Reading a nanobody interface on a DUF2922 protein

A methionine lies on a strand of our target, a DUF2922 domain-containing protein, and in the starting model both the CDR1 and CDR2 loops of a nanobody rest against it. The site around it mixes greasy side chains with a glutamine and a stretch rich in acidic residues. Nothing here has been measured: every structure and every effect on binding comes from computational prediction.

The target sequence: MASEKFIVLQFKKNRGQIVPGEMRQASNAVSAEKIAAAMAPRVIGVAAYSVMVDEETGDMASPRLISQHGETTDIAA

The starting nanobody: QLQLVESGGGLVQAGGSMRLSCAASRNIFLSALGWHRQAPGKQRELVAKIILTSPSYADSVKGRFTISRDNTKNTVYLQMNSLKVEDTAVYYCAASVSFVNRTYWGQGTQVTVSS

Predicted starting complex, target first:
Amino acid sequence: MASEKFIVLQFKKNRGQIVPGEMRQASNAVSAEKIAAAMAPRVIGVAAYSVMVDEETGDMASPRLISQHGETTDIAA
Amino acid sequence: QLQLVESGGGLVQAGGSMRLSCAASRNIFLSALGWHRQAPGKQRELVAKIILTSPSYADSVKGRFTISRDNTKNTVYLQMNSLKVEDTAVYYCAASVSFVNRTYWGQGTQVTVSS
Repeated sequence: MASEKFIVLQFKKNRGQIVPGEMRQASNAVSAEKIAAAMAPRVIGVAAYSVMVDEETGDMASPRLISQHGETTDIAA
Repeated sequence: QLQLVESGGGLVQAGGSMRLSCAASRNIFLSALGWHRQAPGKQRELVAKIILTSPSYADSVKGRFTISRDNTKNTVYLQMNSLKVEDTAVYYCAASVSFVNRTYWGQGTQVTVSS
């Protein structure tokens, strides 16, 4: 069974590339958006997503961008 | 294809510590990550997994092992403390990739704990 989870992902520059860094979970989409907005002045990039997680396997699918600030990359690619 | 390469294994005395690393050939951010082990003549067993920010552990290693990841290096780690002879096994890194219902495995790294 998959359930919807909400995350906030910082982005960092590593060897000239923008890559995912620290991740936090949020309880809902509004909270994720607020956390991302609060972090935005302190980081190169940050985005909030929802993602479907299979709680048995931990597989993740269907990431959906909620909000985005600064320099980020497509995490689904 | 996602490739996983374990490293850090070897011989260690009981009571000692060791850190295993698993380097991924590409982004593992949206993967469920885990460490499994297989002792001779036994079934492969889950040791630790991390889903998003939530780690979980087999009872036999709770309080002694810590799973972590560094997304900037596409690497997952297993810190093993207070090692016991019974921890001797080949340790495998595993990553489950979303919606393709596929688990990728490394080649394994031997950990041998001597008394």

Residues are numbered sequentially along each chain, with no antibody numbering scheme, which makes that methionine the target's M23. Each round makes a mutation in the nanobody and compares it with the running best, initially the starting design.

What does T53→Y do in CDR2? It is predicted to impair binding, so the starting design stays. The threonine lies against the target's M23 and hydrogen bonds to its Q25, while the tyrosine variant cannot be placed on the target with confidence. A plausible reading is that an aromatic ring is too bulky for a spot that suits a short polar side chain.

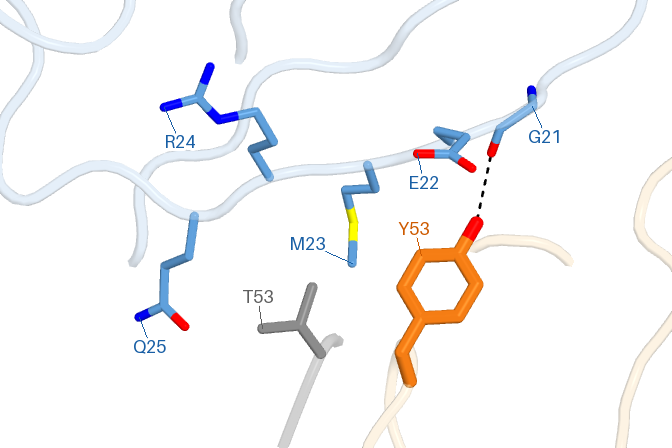
T53→Y beside target residues G21 to Q25, with the old side chain in gray, the new one in orange and the target in blue. In every panel, a dashed line is a polar contact in that particular model; only those that persist from model to model count as bonds in the text.

How does S96→R fare in CDR3? This mutation is predicted to be beneficial and becomes part of the running best. Serine only grazes the target's D59, whereas arginine is long enough to bring a positive charge to that carboxylate and form a salt bridge, the likely source of the gain. Over in CDR2, the binder's S54 also picks up a hydrogen bond to target Q25.

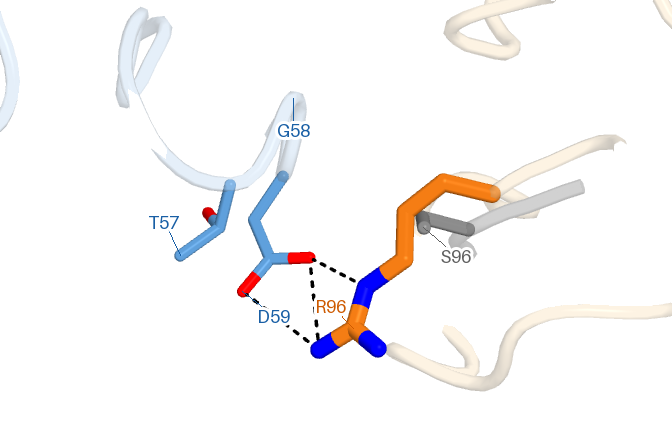
S96→R with target residues T57, G58 and D59.

What happens with S54→A in CDR2? The change is predicted to be neutral, and serine is kept. Alanine has no hydroxyl, so the hydrogen bond to the target's Q25 gives way to a faint touch. That bond seems to be worth little, as is common for polar groups that could pair with water instead.

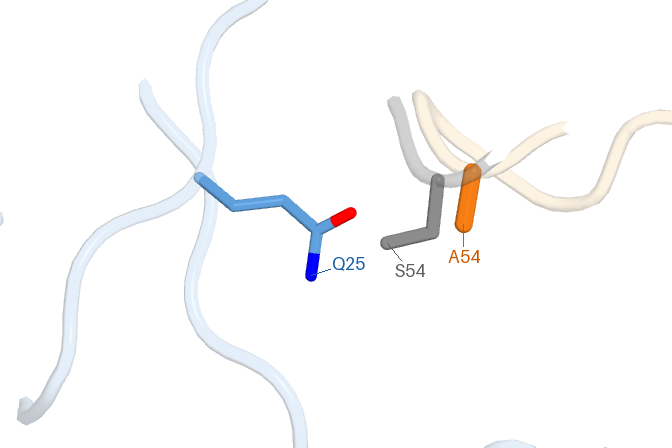
S54→A next to target Q25.

And F99→R, further along CDR3? It is predicted to improve binding, and the running best now carries S96→R + F99→R. Phenylalanine rests on the target's A61, while arginine merely brushes A77 at the end of the target chain, which hardly explains the result. The benefit may be indirect, since the binder's neighboring S98 gains a hydrogen bond to target D59.

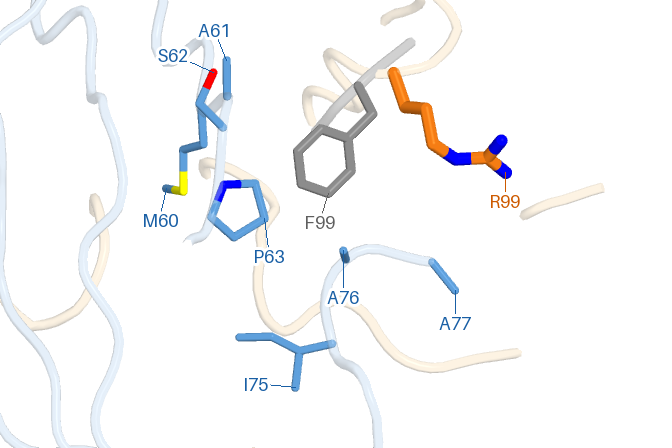
F99→R with target residues M60 to P63 and I75 to A77.

What comes of L52→M in CDR2? It is predicted to be strongly deleterious, and leucine stays. The leucine nestles among the target's K5, I7, M23, Q25, V51 and M60. Methionine reaches nearly the same set, trading V51 for V53, but the surrounding interface shifts. Binder L30 leaves target M60, and binder K49 and T53 lose hydrogen bonds to target E55 and Q25 respectively, although binder I51 gains contact with target G58. Leucine's branched shape may seat the loop in a way that a flexible, unbranched chain cannot.

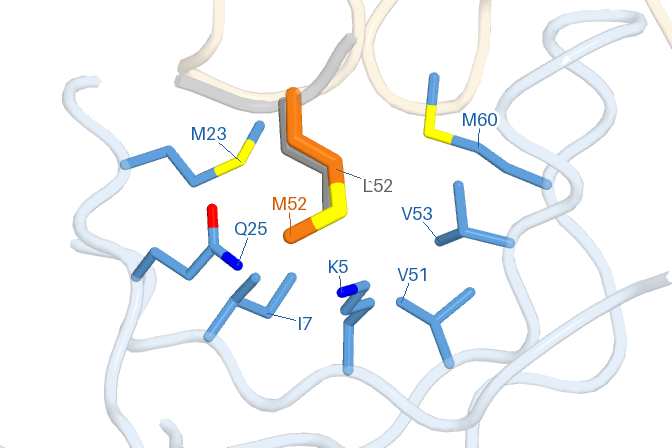
L52→M among target residues K5, I7, M23, Q25, V51, V53 and M60.

What about a large ring at the same place, L52→W? This is predicted to impair binding severely and is dropped. Tryptophan keeps the target's K5, I7, M23 and M60 and adds V53, but lets go of Q25 and V51. The same hydrogen bonds from binder K49 and T53 disappear, and new contacts elsewhere, with target G58 and N14, do not compensate. Being hydrophobic is apparently not enough for this pocket.

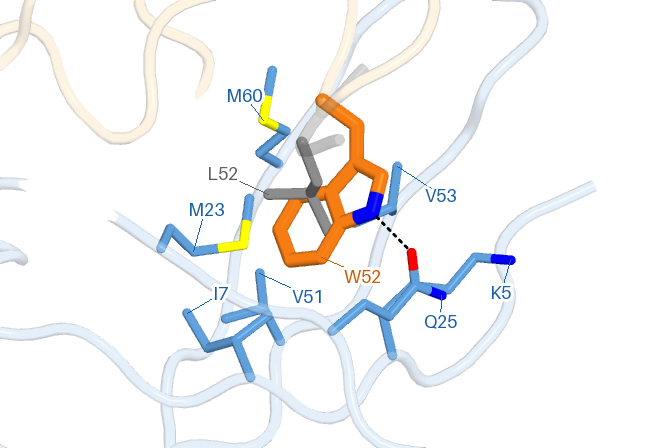
L52→W among target residues K5, I7, M23, Q25, V51, V53 and M60.

How does CDR1 respond to F29→Y? The predicted effect is neutral, so the running best is unchanged. Phenylalanine covers a greasy patch formed by the target's I7, L9, M23 and I75. Tyrosine lies against target P20 instead, perhaps because its hydroxyl is costly to bury, and binder S98 gains contact with target M60. The contacts do not make clear why leaving the patch costs so little.

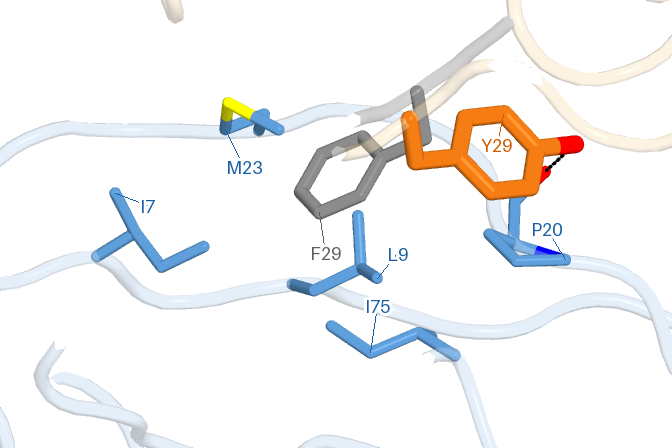
F29→Y with target residues I7, L9, P20, M23 and I75.

Next door in CDR1, what does L30→F bring? It is predicted to be neutral and is not carried forward. Leucine touches the target's M60, P63 and I75, and the larger ring extends that footprint to I7, Y49, V51 and A76. Binder T72 also gains contacts with target N14 and P20. However, binder T53 and S54 each give up a hydrogen bond to target Q25, so the gains and losses may cancel.

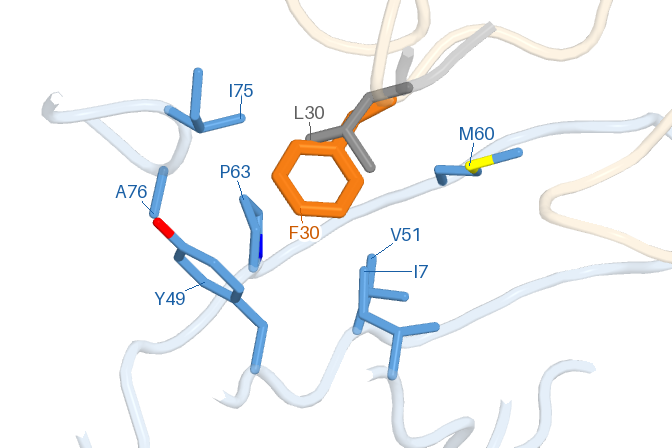
L30→F with target residues I7, Y49, V51, M60, P63, I75 and A76.

How does T53→Y behave now that CDR3 has its new arginines? Here it is predicted to be strongly deleterious, and threonine is retained. In the running best, T53 lies along the target's M23, R24 and Q25, bonding to Q25 through both backbone and side chain. Tyrosine holds on to M23 alone, and the adjacent binder L52 loses target I7 and Q25. Despite some new contacts from binder L30 and I51, the ring appears to pry CDR2 away from this strand.

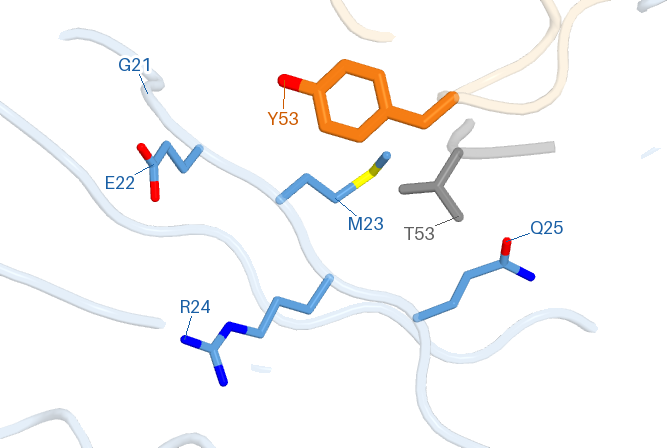
T53→Y in the arginine-bearing design, with target residues G21 to Q25.

What is the effect of S98→L in CDR3? The swap is predicted to leave binding about the same, so serine stays. Serine hydrogen bonds to the target's D59 and the backbone of M60, while leucine makes nonpolar contact with M60, A61, P63 and A76. Binder R99 gains a backbone hydrogen bond with target M60, but binder F29 slides from target I7 and M23 toward P20. This looks like one set of contacts exchanged for another of similar value.

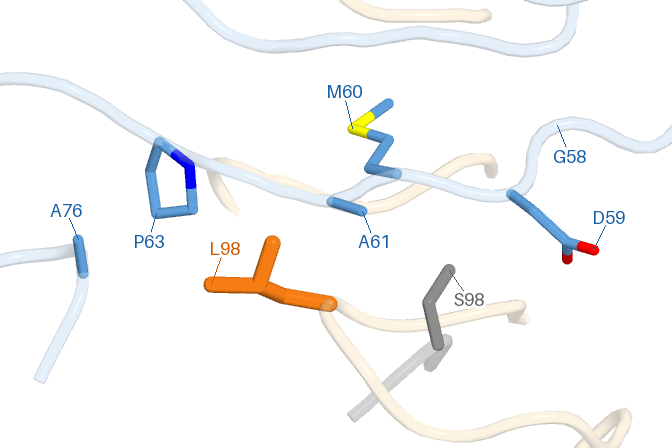
S98→L with target residues G58 to A61, P63 and A76.

What if that side chain is removed with S98→G? This too is predicted to be neutral and is set aside. Glycine loses serine's hydrogen bonds and scarcely reaches the target's D59, while binder R96 settles more closely against that aspartate. Since both leucine and glycine are tolerated, the serine hydroxyl is probably dispensable.

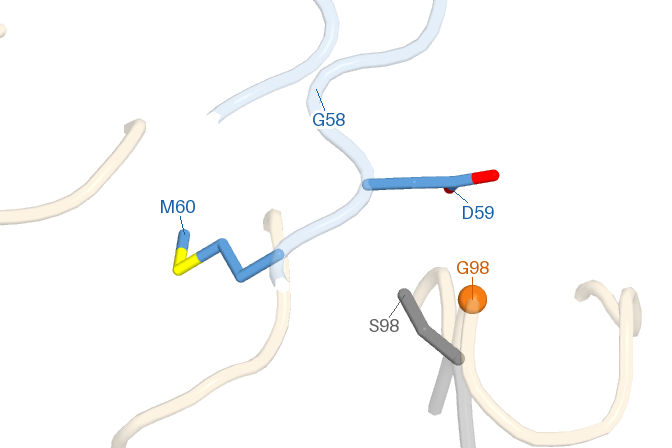
S98→G with target residues G58, D59 and M60.

Back in CDR2, how does L52→N turn out? It is predicted to impair binding greatly, and the running best keeps leucine. The variant yields no reliable model of the complex, so there are no new contacts to read. Asparagine is close to leucine in size but polar, and its amide would presumably be poorly satisfied among the target's I7, M23, V51 and M60. Together with methionine and tryptophan, it suggests that this pocket selects for both shape and greasiness.

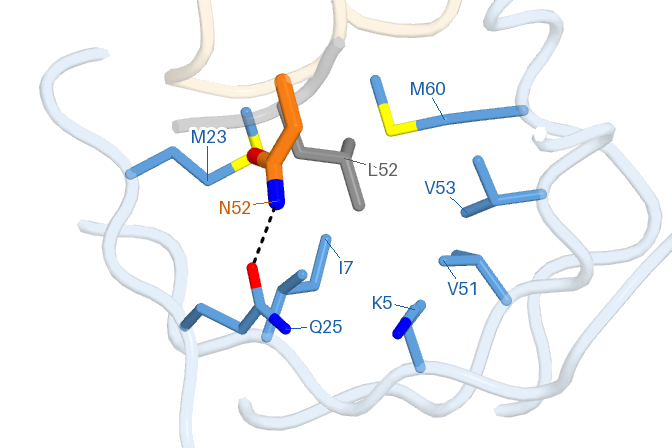
L52→N among target residues K5, I7, M23, Q25, V51, V53 and M60.

What does an amide do a little further along CDR2, in S54→N? The prediction is neutral, and serine remains. Asparagine hydrogen bonds to the target's Q25 just as serine does, so one small polar group stands in for another with no other contact changing.

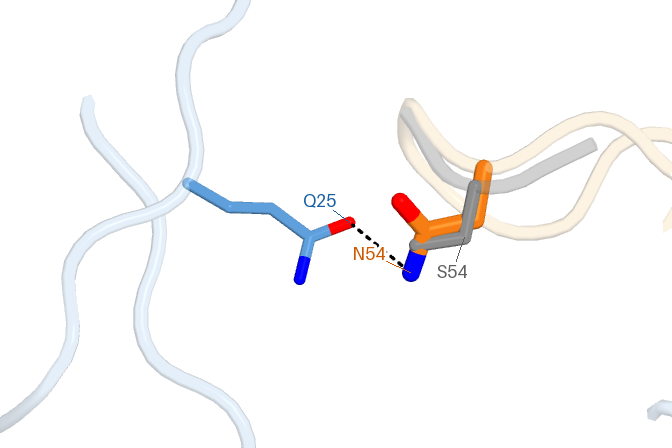
S54→N next to target Q25.

Where does I51→R, also in CDR2, lead? It is predicted to be highly deleterious and is discarded. Isoleucine sits against the target's E55 and M60, and with arginine the nanobody has no trustworthy placement. A nearby glutamate might seem a natural partner for a positive charge, but the position probably depends on compact nonpolar packing, which a long charged chain would upset.

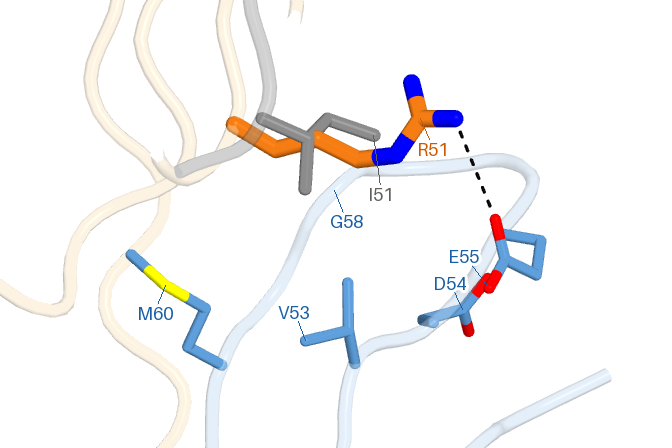
I51→R with target residues V53, D54, E55, G58 and M60.

How does R96→Y play out in CDR3? It is predicted to impair binding, so arginine is kept. Tyrosine lies against the target's G58 and D59 and hydrogen bonds to D59, but the salt bridge is gone. With both serine and tyrosine ranking below arginine, the likely lesson is that this aspartate is better met by a charge than by a hydroxyl.

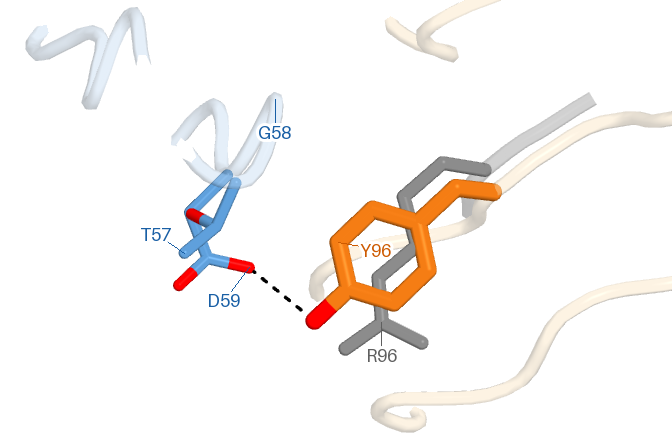
R96→Y with target residues T57, G58 and D59.

What follows from F29→L in CDR1? The mutation is predicted to be beneficial and joins S96→R + F99→R in the running best. Leucine keeps the target's L9, M23 and I75 and exchanges I7 for P20, while T72 in the binder's framework gains a hydrogen bond to the P20 backbone. Unlike tyrosine, leucine reaches the proline without abandoning the greasy patch, and its smaller size may let the framework settle closer.

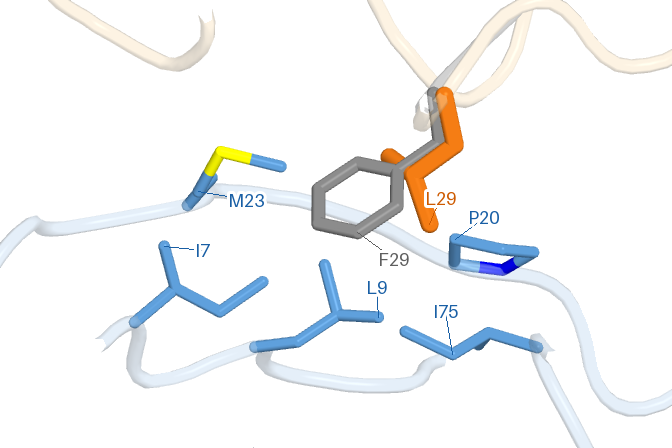
F29→L with target residues I7, L9, P20, M23 and I75.

What does an added methyl group do in S54→T? It is predicted to be neutral, leaving the running best as it is. Serine at this point bonds to the target's Q25 through its backbone as well as its hydroxyl, and threonine keeps only the side-chain bond. Alanine, asparagine and threonine all behave much like serine, so this CDR2 position seems relaxed about which small residue it holds.

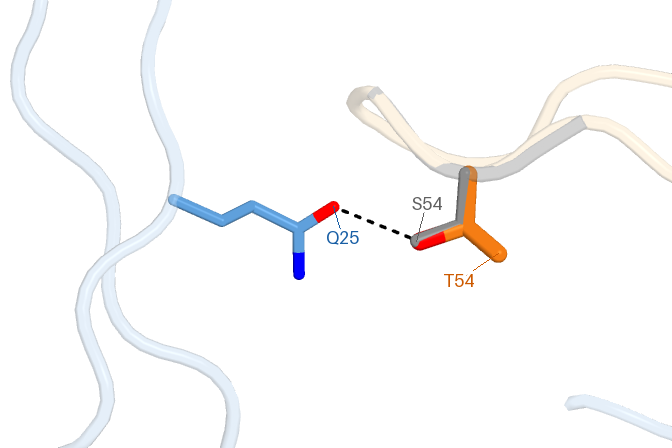
S54→T next to target Q25.

And a charge reversal in CDR3, R99→E? Binding is predicted to be essentially unchanged, and arginine stays. In the running best it hydrogen bonds to the backbone of the target's A77, whereas glutamate makes no lasting contact with the target. Positive charge is therefore unlikely to explain the earlier gain at this position, which may owe more to replacing phenylalanine with something polar.

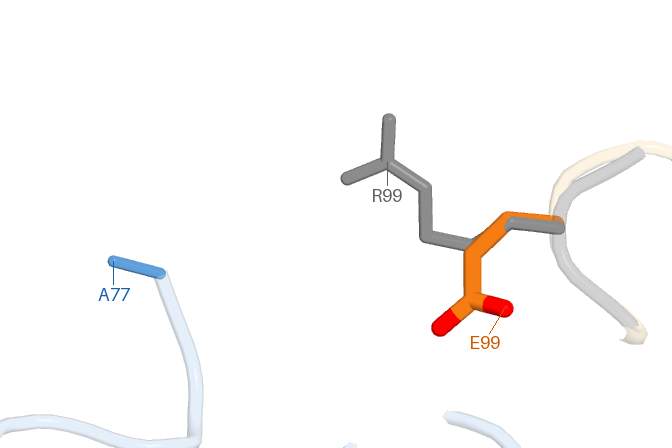
R99→E near target A77.

The best design overall carries F29→L + S96→R + F99→R. It is predicted to bind far better than the starting nanobody, and its interface is modelled with confidence.

Its sequence: QLQLVESGGGLVQAGGSMRLSCAASRNILLSALGWHRQAPGKQRELVAKIILTSPSYADSVKGRFTISRDNTKNTVYLQMNSLKVEDTAVYYCAARVSRVNRTYWGQGTQVTVSS

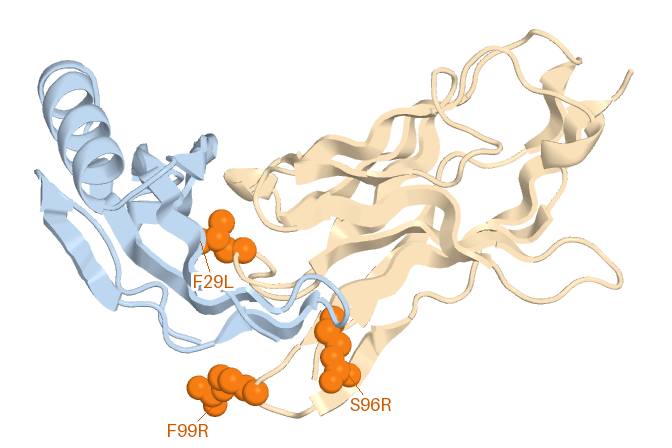
The final complex, with the target in pale blue, the binder in pale orange and the side chains of F29→L + S96→R + F99→R as orange spheres.

So what does this target want from a binder? The predictions favor, above all, a closely fitted CDR2. That means isoleucine at 51 against the target's E55 and M60, leucine at 52 in the pocket lined by I7, M23, V51 and M60, and threonine at 53 hydrogen bonding to Q25. They also favor arginine at binder position 96 to pair with target D59, and leucine over an aromatic ring at 29, facing the target's L9, P20, M23 and I75.

There is more freedom at binder positions 30, 54 and 98, and position 99 does about as well with either charge once its phenylalanine is gone. The changes the predictions argue against are arginine at 51, a bulkier, unbranched or polar replacement at 52, tyrosine at 53, and loss of the positive charge at 96.